# Side-chain replacements in an antibody Fv directed at SdhE

## The target and its site

The target was the bacterial FAD assembly factor SdhE, a small protein that helps attach FAD to succinate dehydrogenase. The site covered its lysine-rich N-terminal helix, the following loop and parts of the neighbouring helices and loops. All structures and outcomes described here were computed predictions, and none was measured experimentally.

Target sequence: MNNLIKKLQYRSNHRGTKEMDLLIGGFATENLKKMTLEELKEFEILLNFTDKELSSWLVDNKKNNDLENFSISNKIKEFKLKF

Starting Fv: VH: EVQLVESGGGLVQPGGSLRLSCAASGFTNNEYFDNWVRQAPGKGLEWVGEIGEQNGNVTTHYAESVKGRFTISRDDSKNSLYLQMNSLKTEDTAVYYCARVEIIENEDGSYTIRMPPWGQGTTVTVSS VL: DIVMTQTPLSLSVTPGQPASISCKSSQSVQYDPDDIYLNWVLQKPGQSPQRLIYENSNRASGVPDRFSGSGSGTDFTLKISRVEAEDVGVYYCMQIYYAPTFGQGTKLEIK

Folding the sequences together gives this model.
């Protein structure tokens, strides 16, 4: 479990913009150790989405059915509100 | 043995273009983020940009000083990294290095994130 | 952007004596005690940078054991227990927690 966290934190901090680094990386910093293995695998899949897709979903508040279906999706949205 | 070899540097006029290449060899891991770093004459090291790949999706990130003018690309079939430099300025004069950060899965399932080996660099001079 | 600040910027050392270089980051470059994204590189005169220390405390291949890295959070130190003539050059700290940034460099000279 914790082995995957190091990889996911690095990927979260190395996005295509400073804004996405801070948003996705900050969420990872606060939440990765609290995730179950299932949640970590979901987060890994979420990280495979592009910055454009994630920003459209999180910053522009556009609907994305794939991104809404993760168990962690509401936690990321809540993190974005206080970001 | 792992090796990174930069090439393509030269003398170019302001406003011109130049394409740098970086040949990678000896790497056995498949997960990495490639970087360009430069060093102006008599100055310190400056990050230029990075490229990573996530399940076929390419992620690039650039320093503000080069954003919109420089483009990083990667050709995994040739184990090569490229830096396309357009609208060159005199302040772009530097030795350019490529660097690879590896995400290594160890035998016990843990990960090591290791600073890459450095190449010898290639010199770009932007002058009238 | 994470600003990396090195002190001193220049260091003159008698051969055989120790040397110590400080690197301070503007924010944490570690996720937890075992995940520290702080590196040290050496640029010898006329050469490209070479790896010294990765993940704060691990010596790169071929680096003598007189080099050691330590620290946590935002405060890091590179130590050379006995400086030799071949150690001259500029030492940089570098973080890779986010997009890489470098310290200003510390020039080490033999007195």
């Amino acid at each position: 479990m914790n082995n995957l966290i190091k990889k996911l934190q690095y990927r979260s901090n190395h996005r295509g913009t400073k804004e996405m680094d801070l948003l996705i990386g900050g969420f990872a910093t606060e939440n990765l150790k609290k995730m179950t293995l299932e949640e970590l695998k979901e987060f890994e899949i979420l990280l495979n989405f592009t910055d454009k897709e994630l920003s459209s979903w999180l910053v522009d508040n556009k609907k994305n059915n794939d991104l809404e279906n993760f168990s962690i999706s509401n936690k990321i949205k809540e993190f974005k509100l206080k970001f | 043995e792992v090796q990174l070899v930069e090439s393509g540097g030269g003398l170019v006029q302001p406003g011109g273009s130049l394409r740098l290449s970086c040949a990678a060899s000896g790497f056995t891991n498949n997960e990495y983020f490639d970087n360009w770093v430069r060093q102006a004459p008599g100055k310190g090291l400056e990050w230029v940009g990075e490229i990573g790949e996530q399940n076929g999706n390419v992620t690039t990130h650039y320093a503000e000083s080069v954003k919109g003018r420089f483009t990083i690309s990667r050709d995994d079939s040739k184990n090569s990294l490229y830096l396309q430099m357009n609208s060159l300025k005199t302040e772009d004069t530097a030795v350019y290095y490529c660097a690879r950060v590896e995400i290594i899965e160890n035998e016990d399932g843990s990960y090591t994130i290791r600073m890459p080996p450095w190449g010898q660099g290639t010199t770009v001079t932007v002058s009238s | 952007d994470i600003v990396m600040t090195q002190t001193p910027l220049s260091l003159s050392v008698t051969p055989g004596q120790p040397a110590s270089i400080s690197c301070k980051s503007s924010q944490s470059v570690q996720y937890d005690p075992d995940d520290i994204y702080l590196n040290w590189v050496l640029q010898k005169p006329g050469q490209s940078p070479q790896r010294l220390i990765y993940e704060n405390s691990n010596r790169a291949s071929g680096v003598p054991d007189r080099f050691s890295g330590s620290g946590s959070g935002t405060d890091f130190t590179l130590k050379i227990s006995r400086v030799e003539a071949e150690d001259v050059g500029v030492y940089y700290c570098m973080q890779i927690y986010y997009a890489p940034t470098f310290g200003q460099g510390t020039k080490l000279e033999i007195k």

Binder residues are marked HC (heavy chain) or LC (light chain), and unmarked residues belong to the target. Numbering is sequential along each chain and follows no antibody scheme.

In the starting model, side chains from both chains surrounded target Tyr10, while HC Glu50 and the CDR-L3 backbone formed hydrogen bonds with His14. Acidic binder residues paired with Lys6, Lys7 and Lys33. Each step was made on, and compared with, the best design so far, called the reference.

## The loops around target Tyr10 and His14

Step 1, LC Y97T in CDR-L3, was predicted to be severely damaging. LC Tyr97 had hydrogen-bonded to Thr29 through its side chain and to Asn13 and His14 through its backbone. Threonine kept only the bond to Asn13, and LC Tyr31 lost its packing against Ile5, Thr29 and Lys33. The large ring probably helped to seat both light-chain loops, a role that a short, branched side chain could not fill.

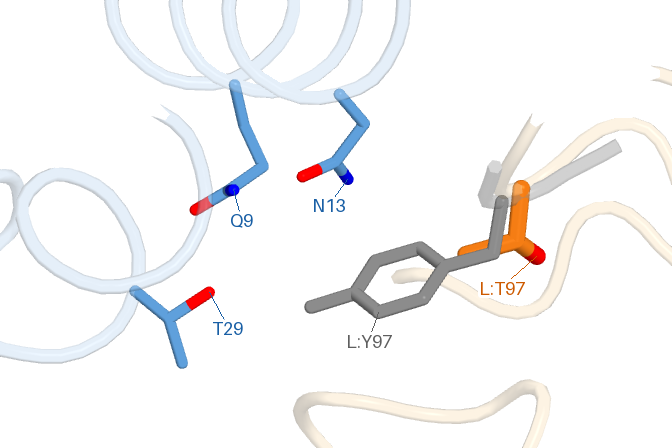
LC Y97T with target Gln9, Asn13 and Thr29, showing the old side chain in gray, the new one in orange and target residues in blue. In every panel, a dashed line is a polar contact in that particular model; only those that persist from model to model count as bonds in the text.

Step 2 combined HC F33Y with LC Y31I and was superior by the score, so both replacements were carried forward. HC Tyr33 lay against Tyr10 and His14, as phenylalanine had. LC Ile31 still touched Ile5, Gln9 and Lys33, gave up Thr29 and added a backbone hydrogen bond to Lys33. Elsewhere, HC His61 exchanged a hydrogen bond to the Arg15 backbone for one to Asp21. The compact isoleucine may have let CDR-L1 settle closer, but neither replacement was tested alone.

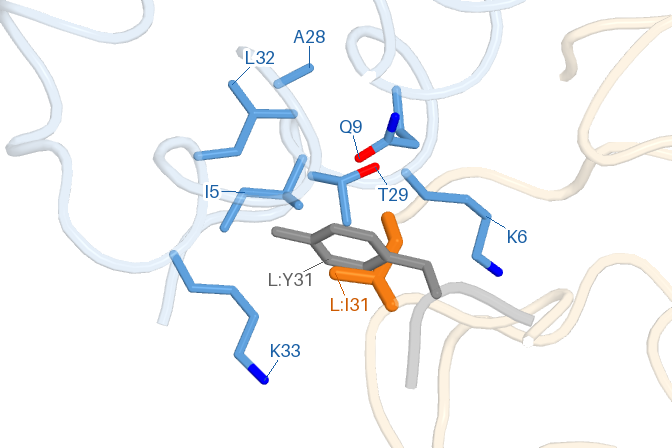
LC Y31I among target residues including Ile5, Gln9, Thr29 and Lys33.

With HC V101T and HC I103V, the design of step 3 was expected to be a much weaker binder. HC Thr101 still met Tyr10, and HC Val103 still met Lys7 and Tyr10, so the local contacts did not explain the loss. Farther away, HC Gln54 lost a hydrogen bond to Arg11. A hydroxyl in the hydrophobic surroundings of Tyr10 could have been costly, although its effect was not separated from that of shortening the isoleucine.

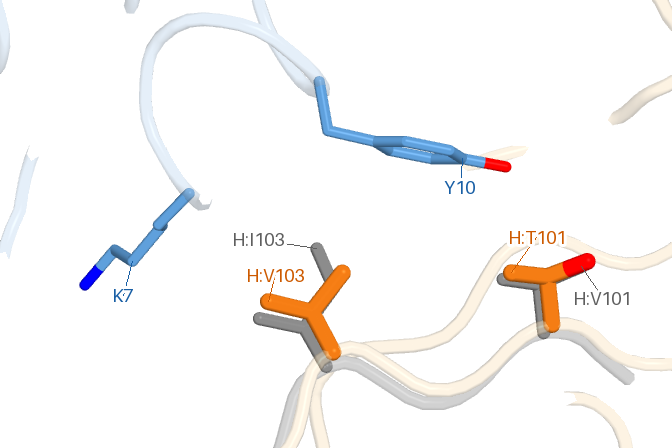
HC V101T and HC I103V beside target Lys7 and Tyr10.

Step 4, LC Y98D, was far inferior by the score. LC Tyr98 had extended across Asn13, Asp21 and Leu22. Aspartate packed against Asn13 alone, although its backbone gained a hydrogen bond to His14, and the bond between HC His61 and Asp21 disappeared. Loss of the broad aromatic surface was the likely cause, perhaps compounded by placing a negative charge near Asp21.

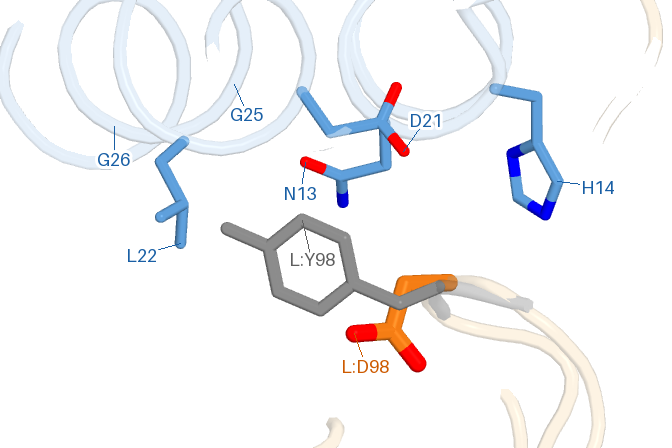
LC Y98D with target residues including Asn13, His14, Asp21 and Leu22.

## The heavy-chain loops

In step 5, HC Y111D was predicted to be tolerated, with no clear change, and was not retained. The tyrosine ring had rested on Asn3, Leu4 and Lys7. Aspartate kept only the Lys7 packing, but the backbone hydrogen bond to Lys6 survived. That bond needs no particular side chain, and an acid near these lysines may have offset the lost surface.

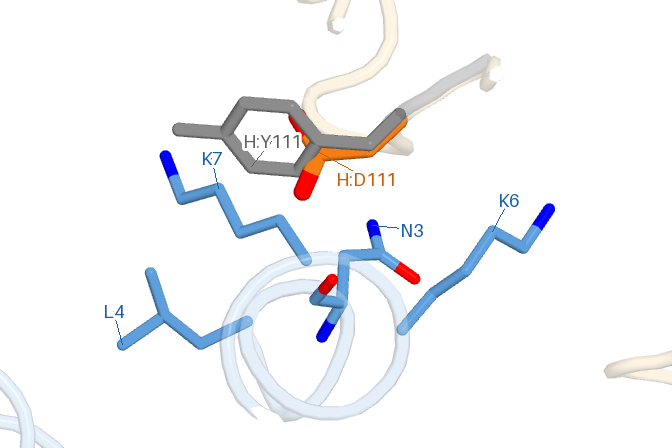
HC Y111D next to target Asn3, Leu4, Lys6 and Lys7.

HC N55D, in step 6, was about level with the reference by the score and was also left behind. Both residues at this CDR-H2 position lay against Asn48. Asparagine and aspartate are nearly identical in shape, and the contact appeared indifferent to the added charge.

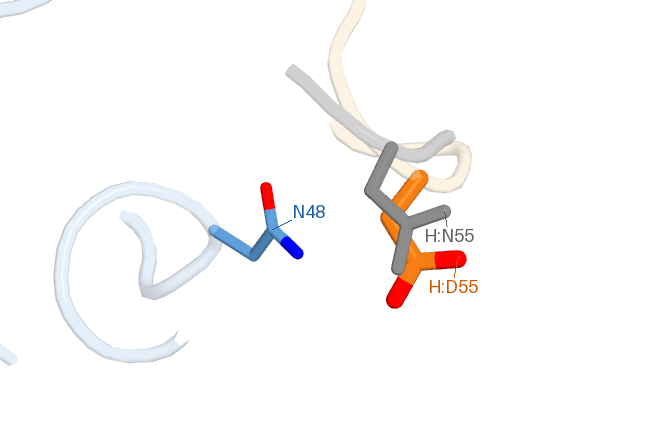
HC N55D beside target Asn48.

Step 7, HC P116G, was predicted to be advantageous and gave the new reference. Neither residue made a lasting contact with the target. A salt bridge appeared between LC Asp1 and Lys18, while hydrogen bonds from HC Gln54 to the Arg11 backbone and from HC Gly109 to Asn3 were lost. These shifts offered no clear explanation. Glycine permits backbone angles that proline forbids, so the base of CDR-H3 may have relaxed.

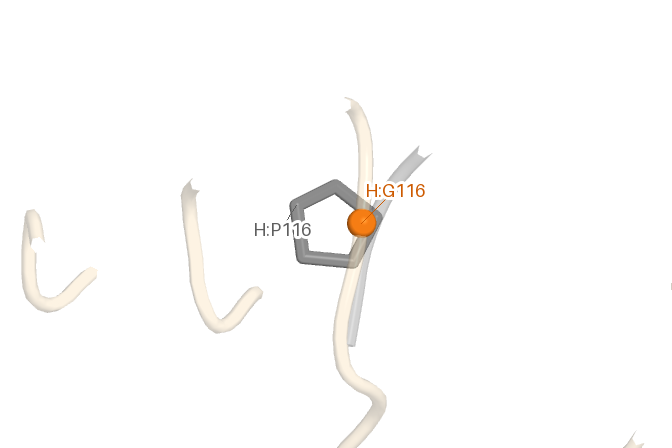
HC P116G, with no target residue near enough to be drawn.

## CDR-L3 and CDR-H3

Step 8 paired LC I96T with LC Y98V, and the result was expected to be a far weaker binder. LC Thr96 preserved the backbone hydrogen bond to His14 but lost isoleucine's packing against Tyr10. LC Val98 reached Asn13 but no longer Asp21 or Leu22, as with aspartate in step 4. Both replacements removed nonpolar surface from the interface, and either could have been responsible.

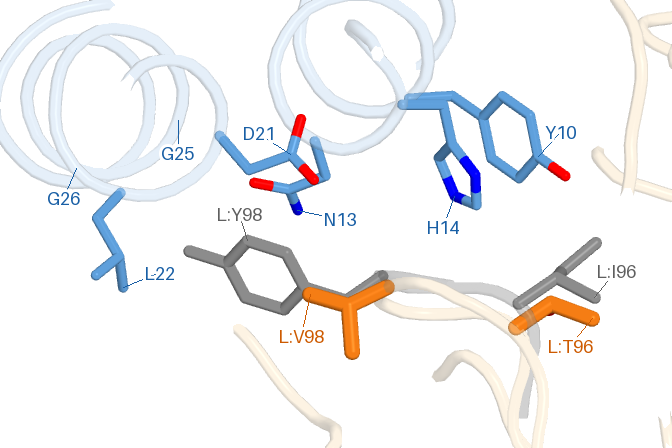
LC I96T and LC Y98V with target residues including Tyr10, Asn13, His14, Asp21 and Leu22.

The replacement in step 9, HC I103P, was predicted to be tolerated but did not displace the reference. Isoleucine had touched Lys7 and Tyr10, whereas proline had no consistent target partner. This packing was apparently dispensable, or was balanced by changes such as a new salt bridge between LC Asp35 and Lys33. The result cast suspicion on HC V101T in step 3, without isolating it.

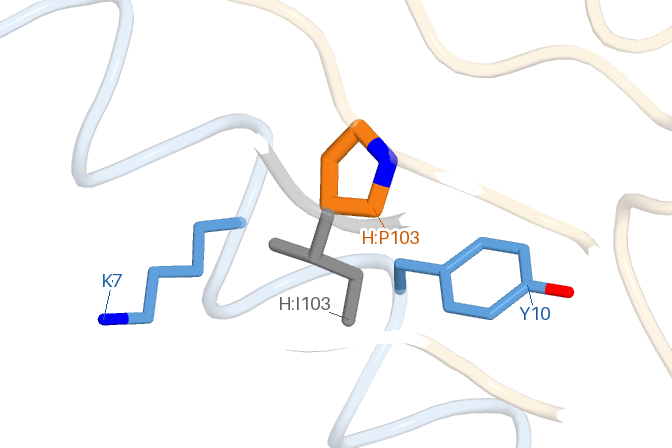
HC I103P near target Lys7 and Tyr10.

Step 10, HC N106E, left the score essentially unchanged and was not kept. Neither side chain engaged the target steadily, and no contact changed elsewhere. An extra acid apparently offered little when it had no basic partner within reach.

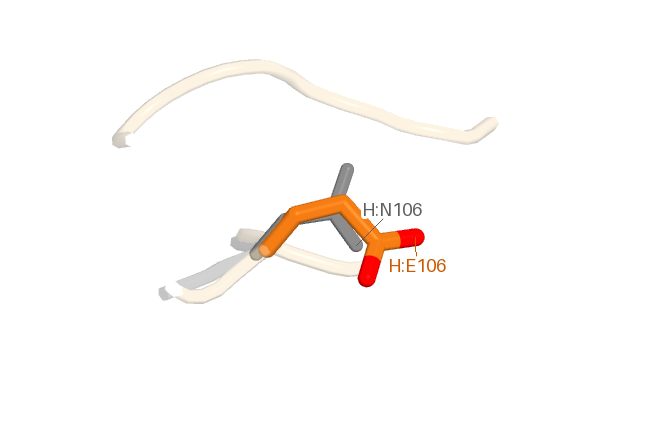
HC N106E, with no target residue within drawing distance.

In step 11, HC S110N and HC Y111W together were predicted to be tolerated, and the reference stood. HC Asn110 only grazed Asn3, like the serine before it. HC Trp111 kept the backbone bond to Lys6, lay against Asn3, Lys6 and Lys7, and added a hydrogen bond to the Asn3 backbone. However, the Leu4 contact was lost, as were the links from LC Asp1 to Lys18 and from the LC Ile31 backbone to Lys33. Gains and losses may have cancelled.

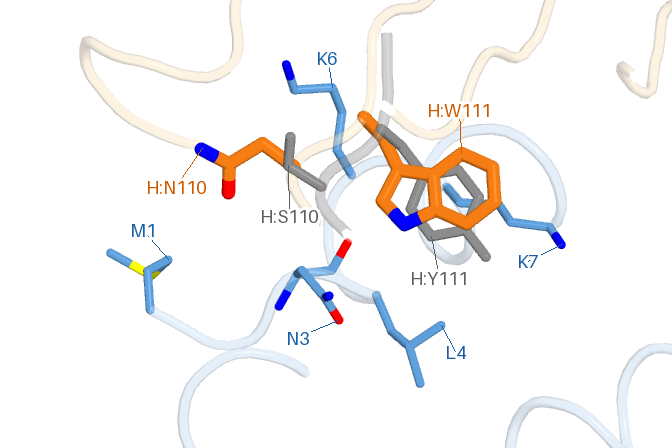
HC S110N and HC Y111W with target Met1, Asn3, Leu4, Lys6 and Lys7.

The HC G109Y variant of step 12 was expected to bind about as well as the reference and was not adopted. Glycine had no stable target contact in that reference, and tyrosine merely brushed Asn3. The loop tip seemed to have room for a ring but no pocket in which to bury it.

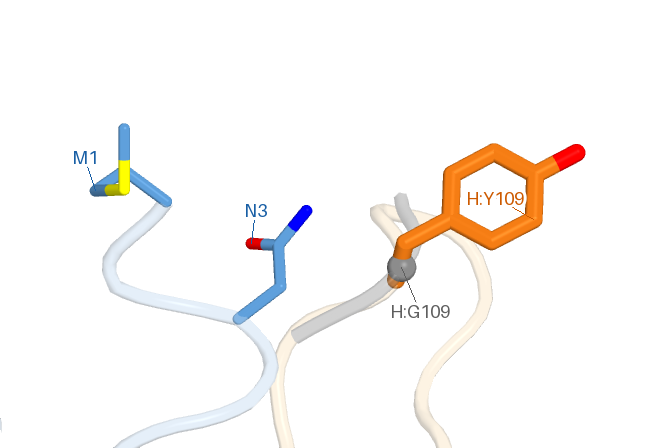
HC G109Y near target Met1 and Asn3.

## Along the target's N-terminal helix

Step 13 combined HC Y111D with LC I31Q and was inferior by the score. HC Asp111 kept its backbone bond to Lys6 but none of the tyrosine's packing. LC Gln31 touched and hydrogen-bonded to Gln9, yet lost both the packing and the backbone bond that isoleucine had made with Lys33. Because HC Y111D alone had been neutral on an earlier reference, the polar light-chain replacement was the likelier cause.

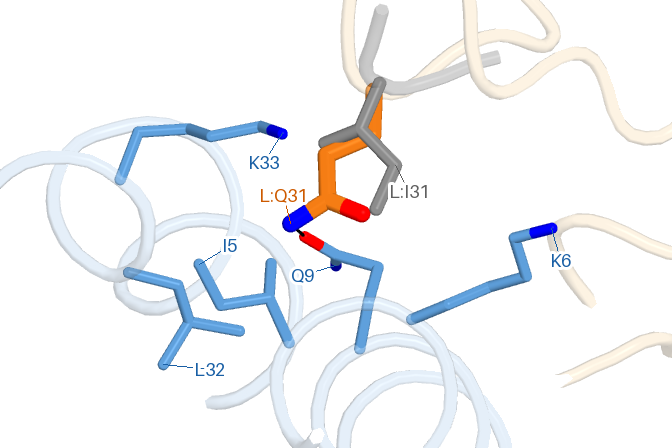
LC I31Q with target Ile5, Lys6, Gln9, Leu32 and Lys33.

LC Y37F, in step 14, was expected to give a stronger binder and was carried forward. Removing the hydroxyl removed a hydrogen bond to the Lys6 backbone, while the ring stayed against Lys6 and Tyr10. HC Gly109 regained its backbone bond to Asn3, and LC Tyr97 lost its bond to Thr29. A partly buried hydroxyl must repay the cost of leaving water, and this one may not have done so, making the plain ring a better fit.

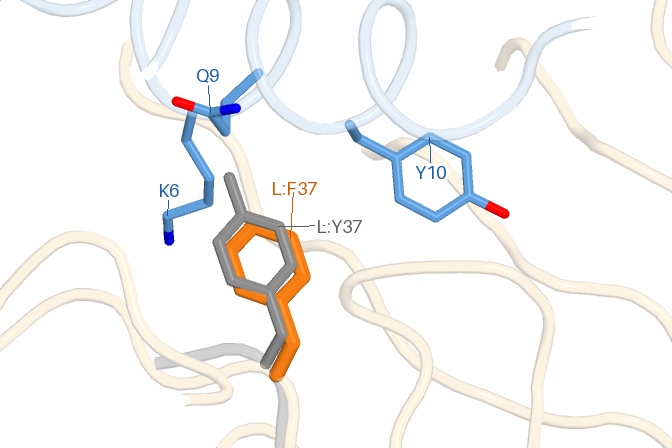
LC Y37F beside target Lys6, Gln9 and Tyr10.

Step 15, LC I96F, was predicted to be tolerated without benefit, so isoleucine stayed. Phenylalanine reproduced both the packing against Tyr10 and the backbone hydrogen bond to His14, and nothing changed elsewhere. Since threonine had lost that packing in step 8, the position seemed to suit a sizeable hydrophobic side chain, whether aliphatic or aromatic.

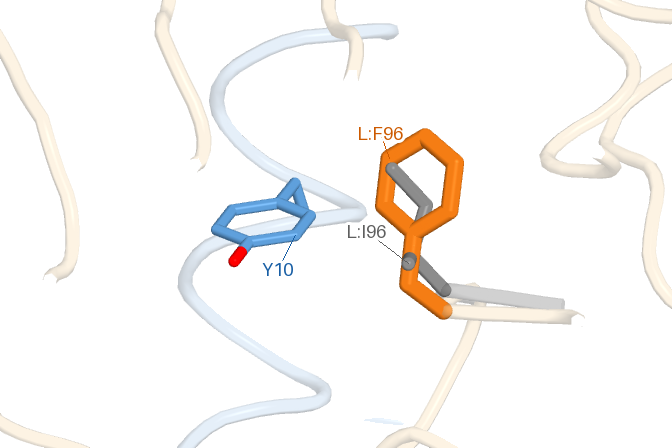
LC I96F beside target Tyr10.

Step 16 introduced LC D32E and LC D35I, which together were comparable to the reference by the score and were not retained. LC Glu32 rested against Lys33 without the former salt bridge. LC Ile35 gave up the salt bridge to Lys6 but still packed there and also reached Ile5. Added nonpolar contact may have compensated for the lost charge pairs, particularly as LC Glu55 remained paired with Lys6.

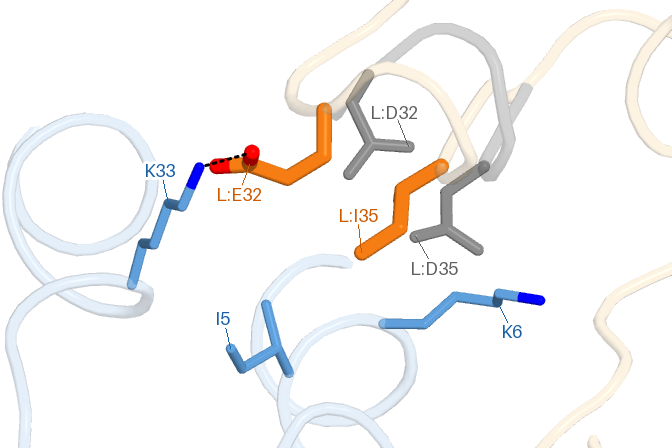
LC D32E and LC D35I with target Ile5, Lys6 and Lys33.

In step 17, HC Y111L with LC I31Q was predicted to be damaging. HC Leu111 packed against Asn3, Lys6 and Lys7, with backbone hydrogen bonds to Asn3 and Lys6. LC Gln31 retained only Gln9, losing Ile5, Lys6 and the backbone bond to Lys33. Both designs carrying this glutamine thus fell behind their references, which suggested a preference for a hydrophobic residue there, although LC I31Q was never tested alone.

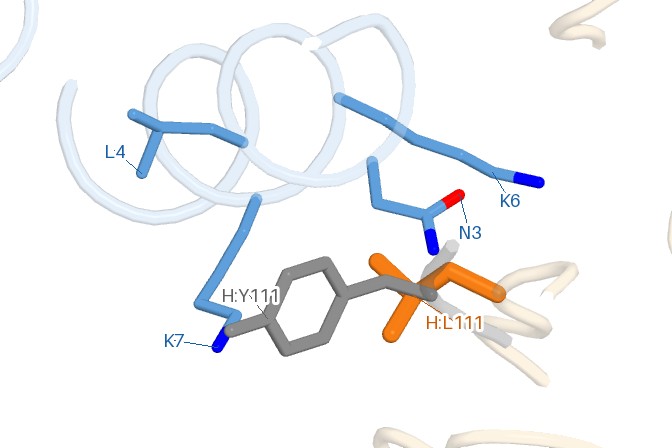
HC Y111L next to target Asn3, Leu4, Lys6 and Lys7.

## The whole interface

The best design was the reference established in step 14, which carried HC F33Y, HC P116G, LC Y31I and LC Y37F. It was far superior to the starting Fv by the score, and its interface was predicted with confidence.

Final Fv: VH: EVQLVESGGGLVQPGGSLRLSCAASGFTNNEYYDNWVRQAPGKGLEWVGEIGEQNGNVTTHYAESVKGRFTISRDDSKNSLYLQMNSLKTEDTAVYYCARVEIIENEDGSYTIRMGPWGQGTTVTVSS VL: DIVMTQTPLSLSVTPGQPASISCKSSQSVQIDPDDIFLNWVLQKPGQSPQRLIYENSNRASGVPDRFSGSGSGTDFTLKISRVEAEDVGVYYCMQIYYAPTFGQGTKLEIK

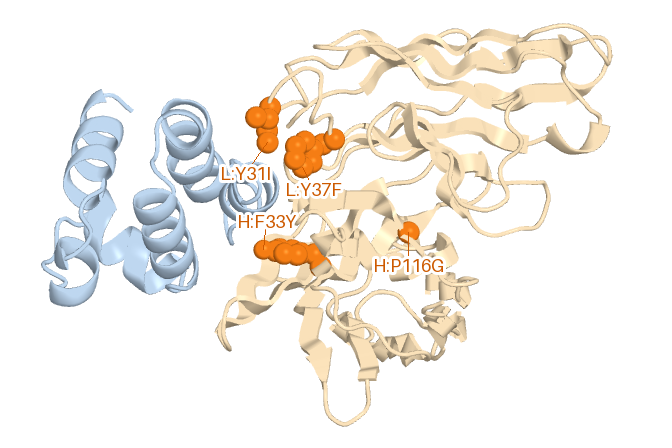
The final complex, with the target in pale blue, the binder in pale orange and the side chains that differ from the start as orange spheres.

The predictions favored a largely hydrophobic enclosure for target Tyr10, formed by HC Tyr33, HC Val101, HC Ile113, LC Phe37 and isoleucine or phenylalanine at LC 96. Beside it, HC Glu50 and the CDR-L3 backbone held His14 through hydrogen bonds. Tyrosine was preferred over the smaller residues tried at LC 97 and LC 98, with the latter ring covering Asn13, Asp21 and Leu22. The best design also had a compact hydrophobic residue at LC 31 and a flexible glycine at HC 116.

Acidic residues complemented the target's lysines, although the salt bridges from LC 32 and LC 35 could be traded together for packing. HC 55, HC 103, HC 106 and HC 109 to 111 each accepted a different side chain with little predicted effect. The changes to avoid, according to the predictions, were small residues in place of the CDR-L3 tyrosines and, less certainly because they were tested only in pairs, polar residues at LC 31, LC 96 and HC 101.